The target was the Hpt domain-containing protein from Litoreibacter albidus.

Target sequence: MTQTSAVQIGLERIKLRFLSQLDDKLDLLELQLDQLLIPQKRANAMRAIQAEAHKISGTAPVIGLPELGSVAATVDTAIAGLSASAMTESVTRRLQAQVELLLETGALAVQGMSPDQ

Starting nanobody, numbered sequentially along the chain: DVQLQESGGGLVQAGGSLRLSCAASGSLLGMLRVGWWRQAPGKEREFVARILLGVNIRLADSVKGRFTISIDSAENTLALQMNRLKPEDTAVYYCFASRNGSYWGQGTQVTVSS

The two are predicted to dock like this:
């Protein structure tokens, strides 16, 4: 039990640290989502969203948040295949929906930190 | 598609209050985000307040302590209570909602006189 218990305590501490920072990351993602709709800001917004999604996709599965990791990976992959100049209305709406799902999934994970929940 | 219609704008003296309302054709509690943006003449549209997942409230720093956002689920309306209004709050106020895209109302004018 000692090795397994120490690993579980370590992973729980990493998870709590990640979740405590996640609210700020979600706020940044939300800001960039809104800027995605503005053509002259779109390229920077896409890069910023992809950077955060990439970090989340790498960390979330390891700490027991595989759904969050999967949604983040989908966003990362979707942006990797796009350029801002190729963004049609339908492609933009699809990316928005994917980022919105990331926001929703992350927000639910943060709410799960509450002792009462 | 969700259709949004704002009401409650008008002219008010500085220090006064107004309550904006936004009626929606679809469930506001079913949206990821519902909220308010505003646009003053010659400026870009700016964030005011939103509710995420029906419970998580964010307010712009410029309105914290003065504005309150809420959903009336029985009437399916979004409200913005604006207290201690200042001339710099003068703008067209837009209701918005998002899930699989963004929906916007046509706006309601708020004018705060000195």
């Amino acid at each position: 039990m000692t090795q397994t218990s120490a690993v579980q305590i370590g992973l729980e501490r990493i998870k709590l640290r990640f979740l405590s920072q996640l609210d700020d990351k979600l706020d940044l993602l939300e800001l960039q989502l809104d800027q995605l709709l503005i053509p002259q800001k779109r390229a920077n917004a896409m890069r910023a969203i992809q950077a955060e999604a990439h970090k989340i996709s790498g960390t979330a599965p390891v700490i027991g948040l595989p759904e969050l990791g999967s949604v983040a990976a989908t966003v990362d992959t979707a942006i990797a295949g796009l350029s801002a100049s190729a963004m049609t209305e339908s492609v933009t709406r699809r990316l928005q929906a994917q980022v919105e799902l990331l926001l929703e999934t992350g927000a639910l994970a943060v709410q799960g930190m509450s002792p009462d929940q | 598609d969700v259709q949004l219609q704002e009401s409650g704008g008008g002219l008010v003296q500085a220090g006064g209050s107004l309550r904006l309302s936004c009626a929606a054709s679809g469930s506001l509690l079913g949206m990821l985000r519902v909220g308010w943006w505003r646009q003053a003449p010659g400026k870009e549209r700016e964030f005011v307040a939103r509710i995420l997942l029906g419970v998580n409230i964010r307010l712009a720093d410029s309105v914290k302590g003065r504005f309150t956002i809420s959903i009336d689920s029985a009437e399916n309306t979004l409200a913005l209570q604006m207290n201690r209004l200042k001339p710099e709050d003068t703008a067209v106020y837009y209701c918005f909602a998002s899930r699989n895209g963004s929906y916007w109302g046509q706006g309601t004018q708020v004018t705060v006189s000195s």

All structures and binding outcomes here were computed, not measured.

## Round 1: position 100

With glycine in place of Asn100 in CDR3, the variant was predicted to be a better binder than the starting design. Position 100 kept its backbone hydrogen bond to the target's Glu100, and the binder's Ser98 gained a hydrogen bond to the same glutamate. Shedding the side chain may have let the loop settle closer. This variant became the running best.

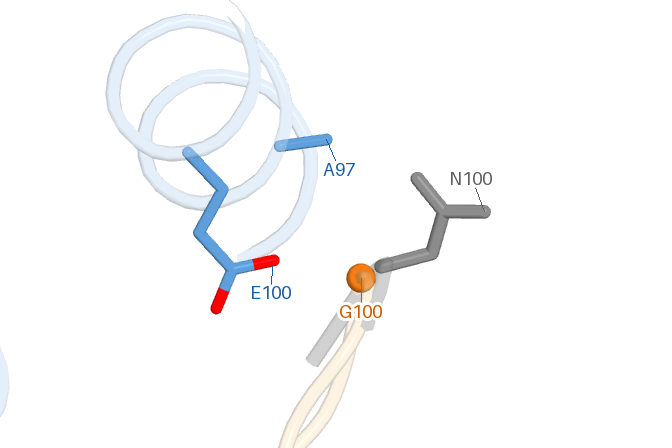
Glycine in place of Asn100 near the target's Ala97 and Glu100, with the old side chain gray, the new one orange and target residues blue. Here and below, any dashes link polar atoms that lie close in one sampled model; only those that persist from model to model count as bonds in the text.

## Round 2: position 50

With histidine in place of Arg50 in CDR2, predicted affinity fell sharply. Arginine had formed a salt bridge with the target's Glu30, whereas the variant could not be placed on the target with confidence. Histidine, shorter and mostly neutral, probably could not sustain that pairing.

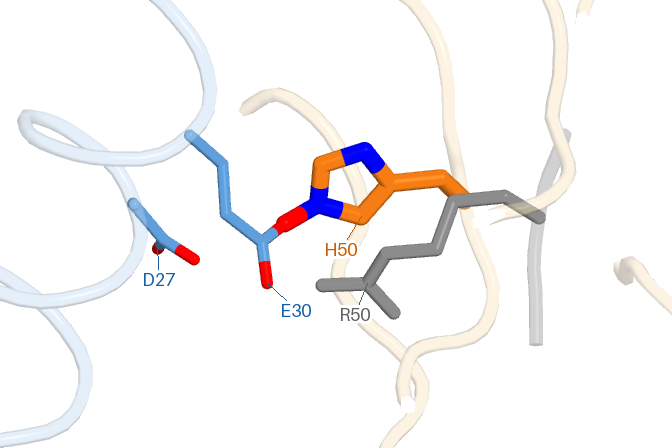
Histidine in place of Arg50, with the target's Asp27 and Glu30.

## Round 3: position 56

The binder bearing arginine in place of Asn56 in CDR2 was predicted to engage the target more tightly than the running best. Asparagine had only grazed the target's Gln111; arginine formed a salt bridge with Asp23 and lay against Ala107. A long, positive side chain suits this acidic surface, though the contacts alone did not establish what produced the gain. The mutation was kept.

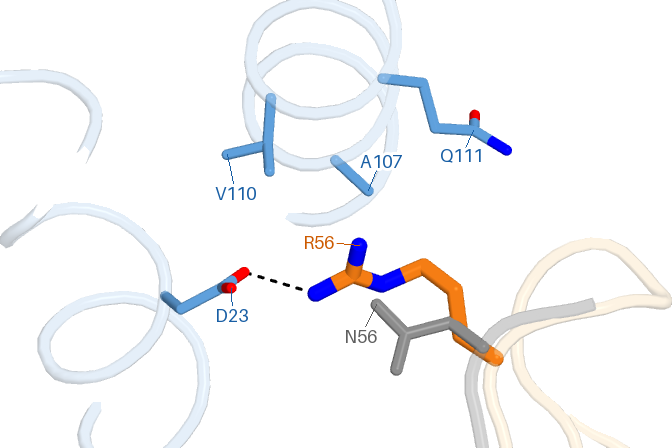
Arginine in place of Asn56, with the target's Asp23, Ala107, Val110 and Gln111.

## Round 4: position 100

Computationally, the binder carrying aspartate in place of Gly100 bound less well than the running best. The backbone hydrogen bond to the target's Glu100 survived, but two carboxylates now sat close together and presumably repelled each other. Glycine stayed.

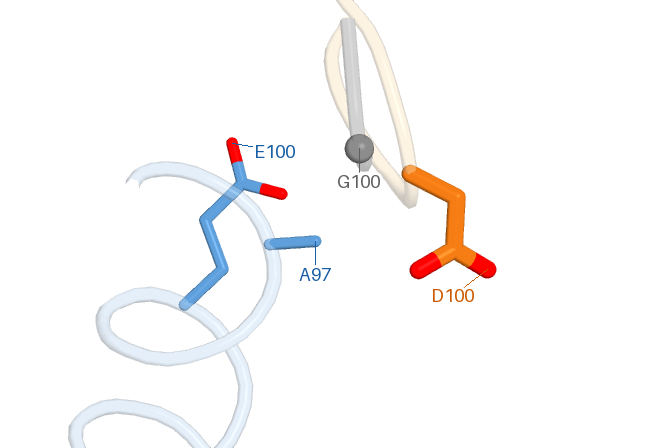
Aspartate in place of Gly100, with the target's Ala97 and Glu100.

## Round 5: position 54

Between the running best and the variant with leucine in place of Gly54, neither was the clearly better predicted binder. Neither residue made lasting contact with the target from this CDR2 position. A salt bridge from the binder's framework Glu44 to the target's Lys41 appeared without evident benefit, and glycine was retained.

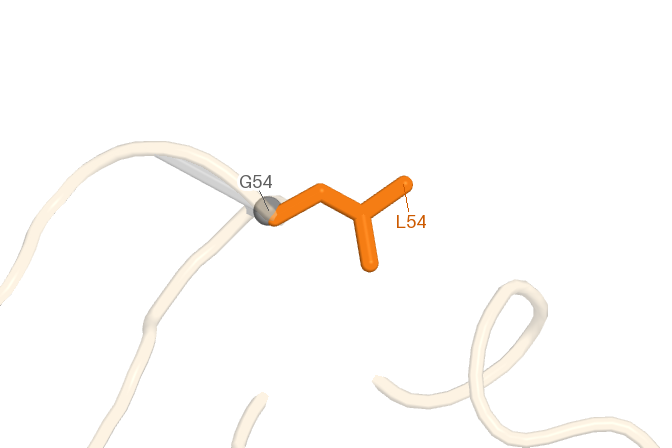
Leucine in place of Gly54, with no target residue near enough to draw.

## Round 6: positions 53 and 101

With alanine in place of Leu53 in CDR2 and glutamate in place of Gly101 in CDR3, predicted affinity rose. Leucine had rested on the target's Glu104 and Leu108, alanine on Glu104 alone. Gly101 had brushed the target, while glutamate made no persistent contact.

The binder's Leu52 now packed against the target's Leu103 and Ala107, and Arg50 added a salt bridge to Asp27, although some contacts of the binder's Trp37, Arg50 and Ser98 were lost. CDR2 seemed to have reseated, but this round could not assign the gain to either mutation. Both were carried forward.

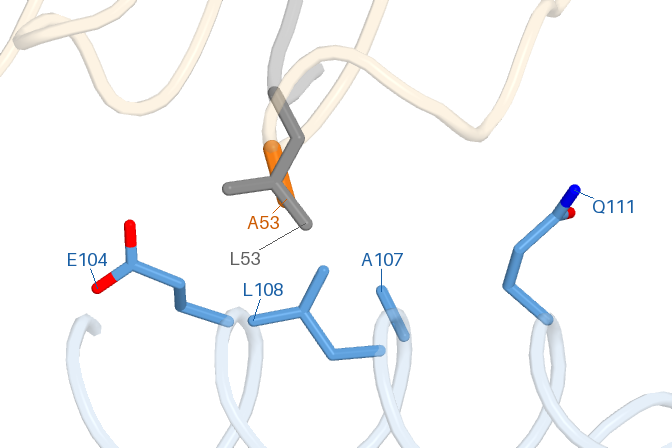
Alanine in place of Leu53, with the target's Glu104, Ala107, Leu108 and Gln111.

## Round 7: positions 50 and 100

The binder bearing lysine in place of Arg50 and aspartate in place of Gly100 was expected to hold the target less tightly than the running best. Arginine had bridged the target's Asp27 and Glu30; lysine reached only Glu30, though the binder's Arg58 picked up Asp27. Aspartate again sat beside the target's Glu100. Since aspartate had been unfavorable alone, lysine's own effect remained uncertain. Neither was kept.

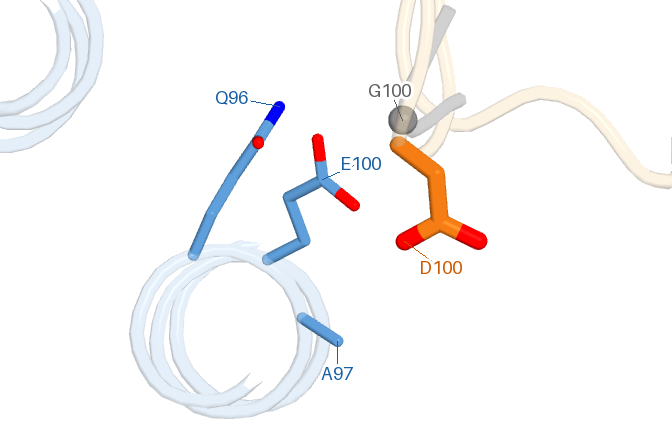
Aspartate in place of Gly100, with the target's Gln96, Ala97 and Glu100.

## Round 8: positions 52 and 56

In the calculations, the binder carrying aspartate in place of Leu52 and lysine in place of Arg56 bound far worse than the running best. It adopted a different pose. Leucine's packing on the target's Leu103 and Ala107 gave way to an aspartate near the like-charged Asp23. Arg56 had by now been bridging Asp23 and Asp27 and touching Leu26, whereas lysine found no stable partner. Losing a hydrophobic anchor was a plausible cause, but the two mutations could not be separated.

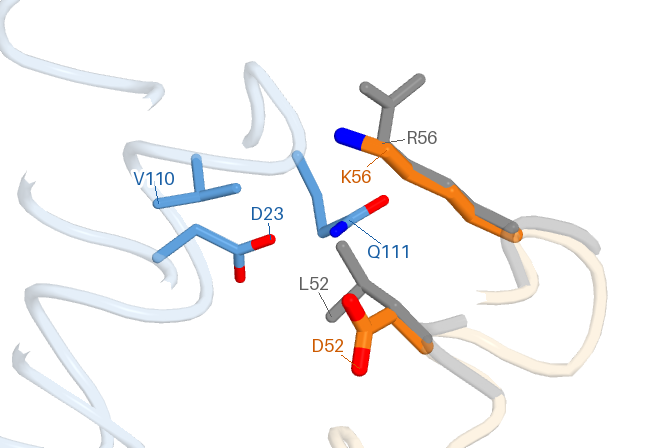
Lysine in place of Arg56 and aspartate in place of Leu52, with the old binder laid onto the new pose near the target's Asp23, Val110 and Gln111.

## Round 9: position 53

Of the running best and the variant with leucine in place of Ala53, the running best was by far the better predicted binder. Leucine itself touched more of the target, adding Ala107 and Leu108 to Glu104. However, the binder's Leu52 lost Leu103 and Ala107, and Val55 lost Leu108. The larger side chain apparently propped its neighbors off the helix. This reversal isolated alanine as important to the round 6 design.

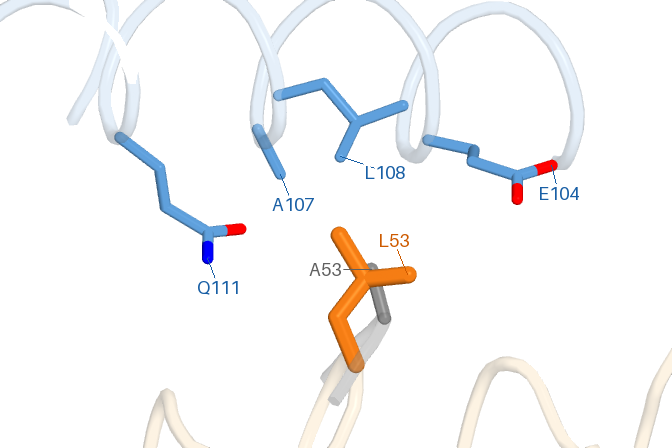
Leucine in place of Ala53, with the target's Glu104, Ala107, Leu108 and Gln111.

## Round 10: position 53

With glutamate in place of Ala53, modelled affinity dropped steeply. Glutamate still lay against the target's Glu104, now charge against like charge, and the binder's Leu52 and Val55 lost the same contacts as in round 9. Bulk was the likely shared problem, with repulsion added here. Alanine stayed.

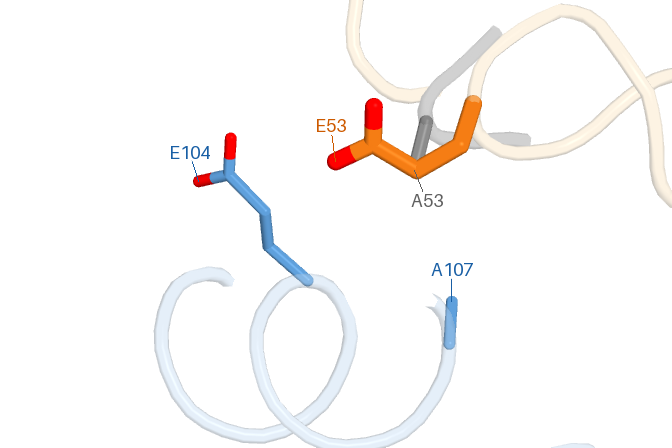
Glutamate in place of Ala53, with the target's Glu104 and Ala107.

## Round 11: position 32

The binder bearing glycine in place of Leu32 in CDR1 was predicted to engage the target less tightly than the running best. Leucine had packed against the target's Glu100 and Glu104, which glycine scarcely reached, and the binder's Gly100 lost a backbone hydrogen bond to Gln96. Glutamates offer nonpolar stems to pack on, and leaving them uncovered probably accounted for the loss.

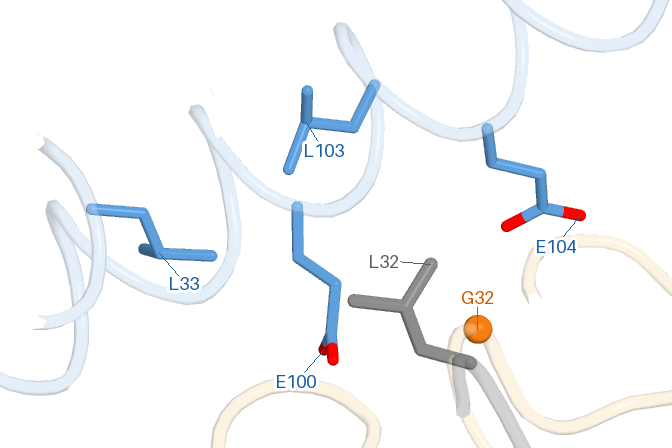
Glycine in place of Leu32, with the target's Leu33, Glu100, Leu103 and Glu104.

## Round 12: position 32

Computationally, the binder carrying valine in place of Leu32 bound comparably to the running best. Valine preserved the packing on the target's Glu100 and Glu104, while contacts elsewhere were both gained and lost. A smaller aliphatic side chain seemed sufficient, but offered no advantage, so leucine remained.

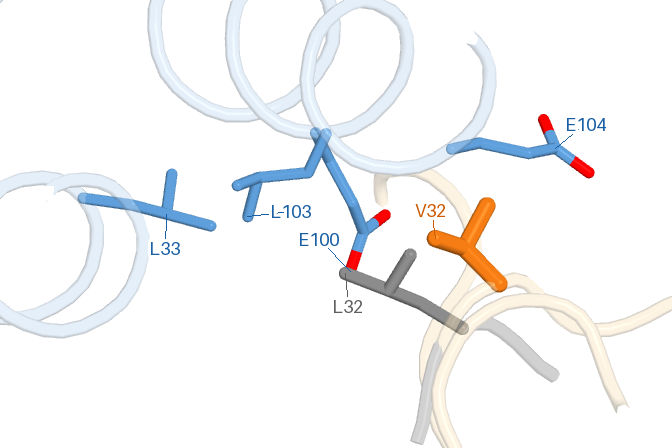
Valine in place of Leu32, with the target's Leu33, Glu100, Leu103 and Glu104.

## Round 13: positions 33 and 52

Against the variant with asparagine in place of Arg33 in CDR1 and arginine in place of Leu52, the running best was much the stronger predicted binder. The variant had no reliable pose. Arg33 had bridged the target's Glu30 and Asp34, and Leu52 had covered Leu103 and Ala107. Removing the charge from the first site or forcing one into the second could have been responsible.

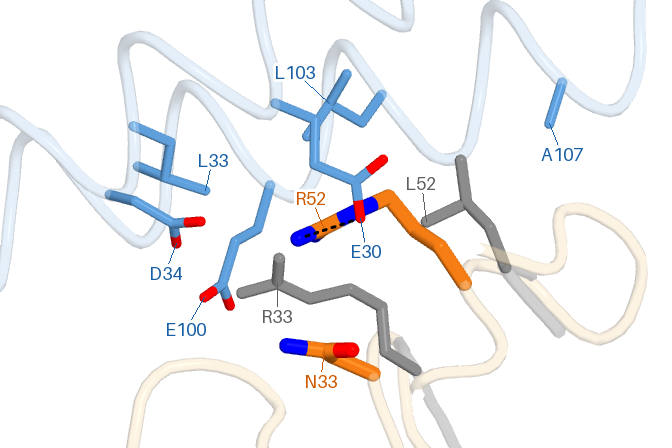
Arginine in place of Leu52 and asparagine in place of Arg33, with the target's Glu30, Asp34, Leu103 and Ala107.

## Round 14: position 56

With serine in place of Arg56, predicted affinity stayed about where it was. Serine gave up the salt bridges to the target's Asp23 and Asp27 and only skimmed Asp23 and Ala107. The binder's Val55 gained contact with Ala107 as Leu52 lost Leu103. Arginine's bridges thus appeared dispensable in this design despite the gain in round 3, a difference the contacts did not explain. Arginine was retained.

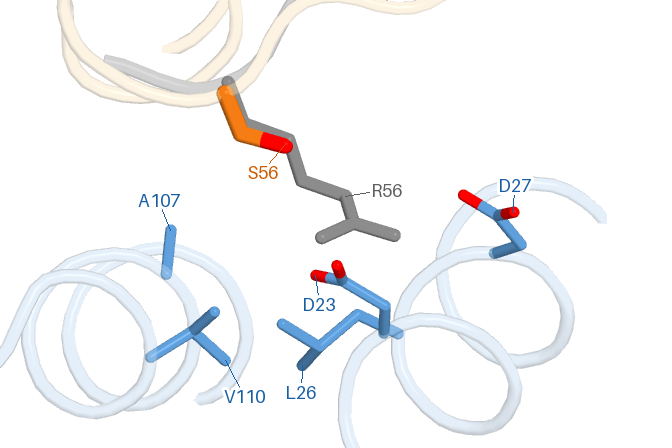
Serine in place of Arg56, with the target's Asp23, Leu26, Asp27 and Ala107.

## Round 15: positions 32 and 52

The binder bearing serine in place of Leu32 and tryptophan in place of Leu52 was expected to bind far less tightly than the running best. Serine traded packing for a hydrogen bond to the target's Glu104. Tryptophan left Ala107, spread across the target's Glu30, Leu33, Glu100 and Leu103, and hydrogen-bonded to Glu30. The added contacts evidently did not compensate; lost packing at position 32 and crowding at 52 may both have contributed.

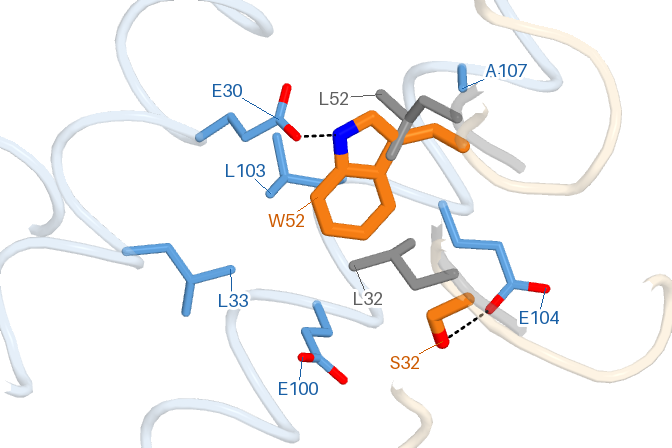
Tryptophan in place of Leu52 and serine in place of Leu32, with the target's Glu30, Leu33, Glu100, Leu103 and Glu104.

## Round 16: position 33

In the calculations, the binder carrying leucine in place of Arg33 bound far worse than the running best. Leucine still touched the target's Glu30 but could form neither salt bridge, to Glu30 or to Asp34. This single mutation suggested that the site needed positive charge as well as packing.

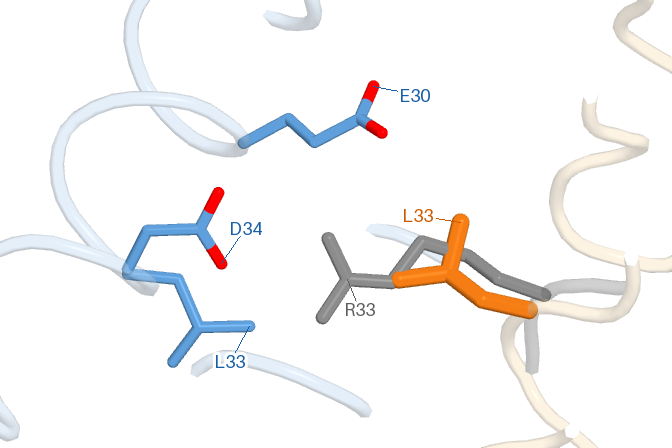
Leucine in place of Arg33, with the target's Glu30, Leu33 and Asp34.

## Round 17: position 52

Of the running best and the variant with phenylalanine in place of Leu52, the running best was predicted to bind much better. Phenylalanine kept the target's Leu103 and Ala107 and added Glu30, so lost contacts did not explain the result. The ring may have crowded Glu30, the partner of the binder's Arg33 and Arg50.

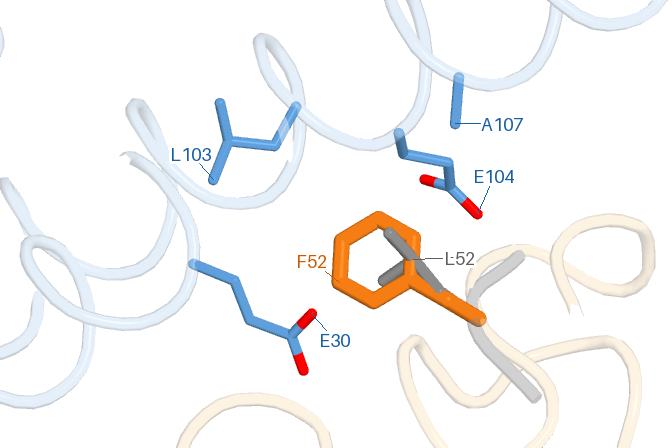
Phenylalanine in place of Leu52, with the target's Glu30, Leu103, Glu104 and Ala107.

## The resulting design

The overall best was the round 6 design, carrying Ala53, Arg56, Gly100 and Glu101. It had a confidently modelled interface and was predicted to bind far better than the starting nanobody.

Its sequence: DVQLQESGGGLVQAGGSLRLSCAASGSLLGMLRVGWWRQAPGKEREFVARILAGVRIRLADSVKGRFTISIDSAENTLALQMNRLKPEDTAVYYCFASRGESYWGQGTQVTVSS

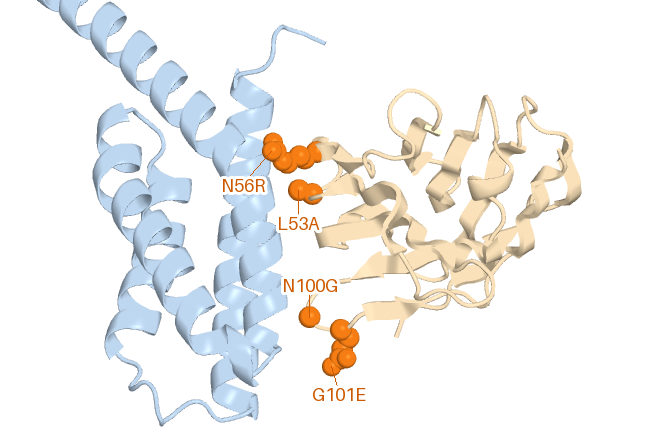
The whole final complex, with the target pale blue, the binder pale orange and the side chains that differ from the start as orange spheres.

## What this target wants

The predictions favored positive charge against the target's acidic helix, with the binder's Arg33 bridging Glu30 and Asp34, and Arg50 bridging Asp27 and Glu30. Arg99 also paired with the target's Glu104 but was never varied, and Arg56 could give way to serine.

Beside these charges, they favored modestly sized nonpolar residues: leucine at binder position 52 against the target's Leu103 and Ala107, alanine at 53, and leucine or valine at 32 over Glu100 and Glu104. Glycine did best at binder position 100, where the backbone made the hydrogen bonds.

They disfavored acidic side chains next to the target's carboxylates, mostly or wholly neutral replacements for Arg33 and Arg50, extra bulk at 53, and aromatic or charged residues at 52, although only phenylalanine was tested there alone. A side chain that touched more of the target often gave a weaker predicted binder.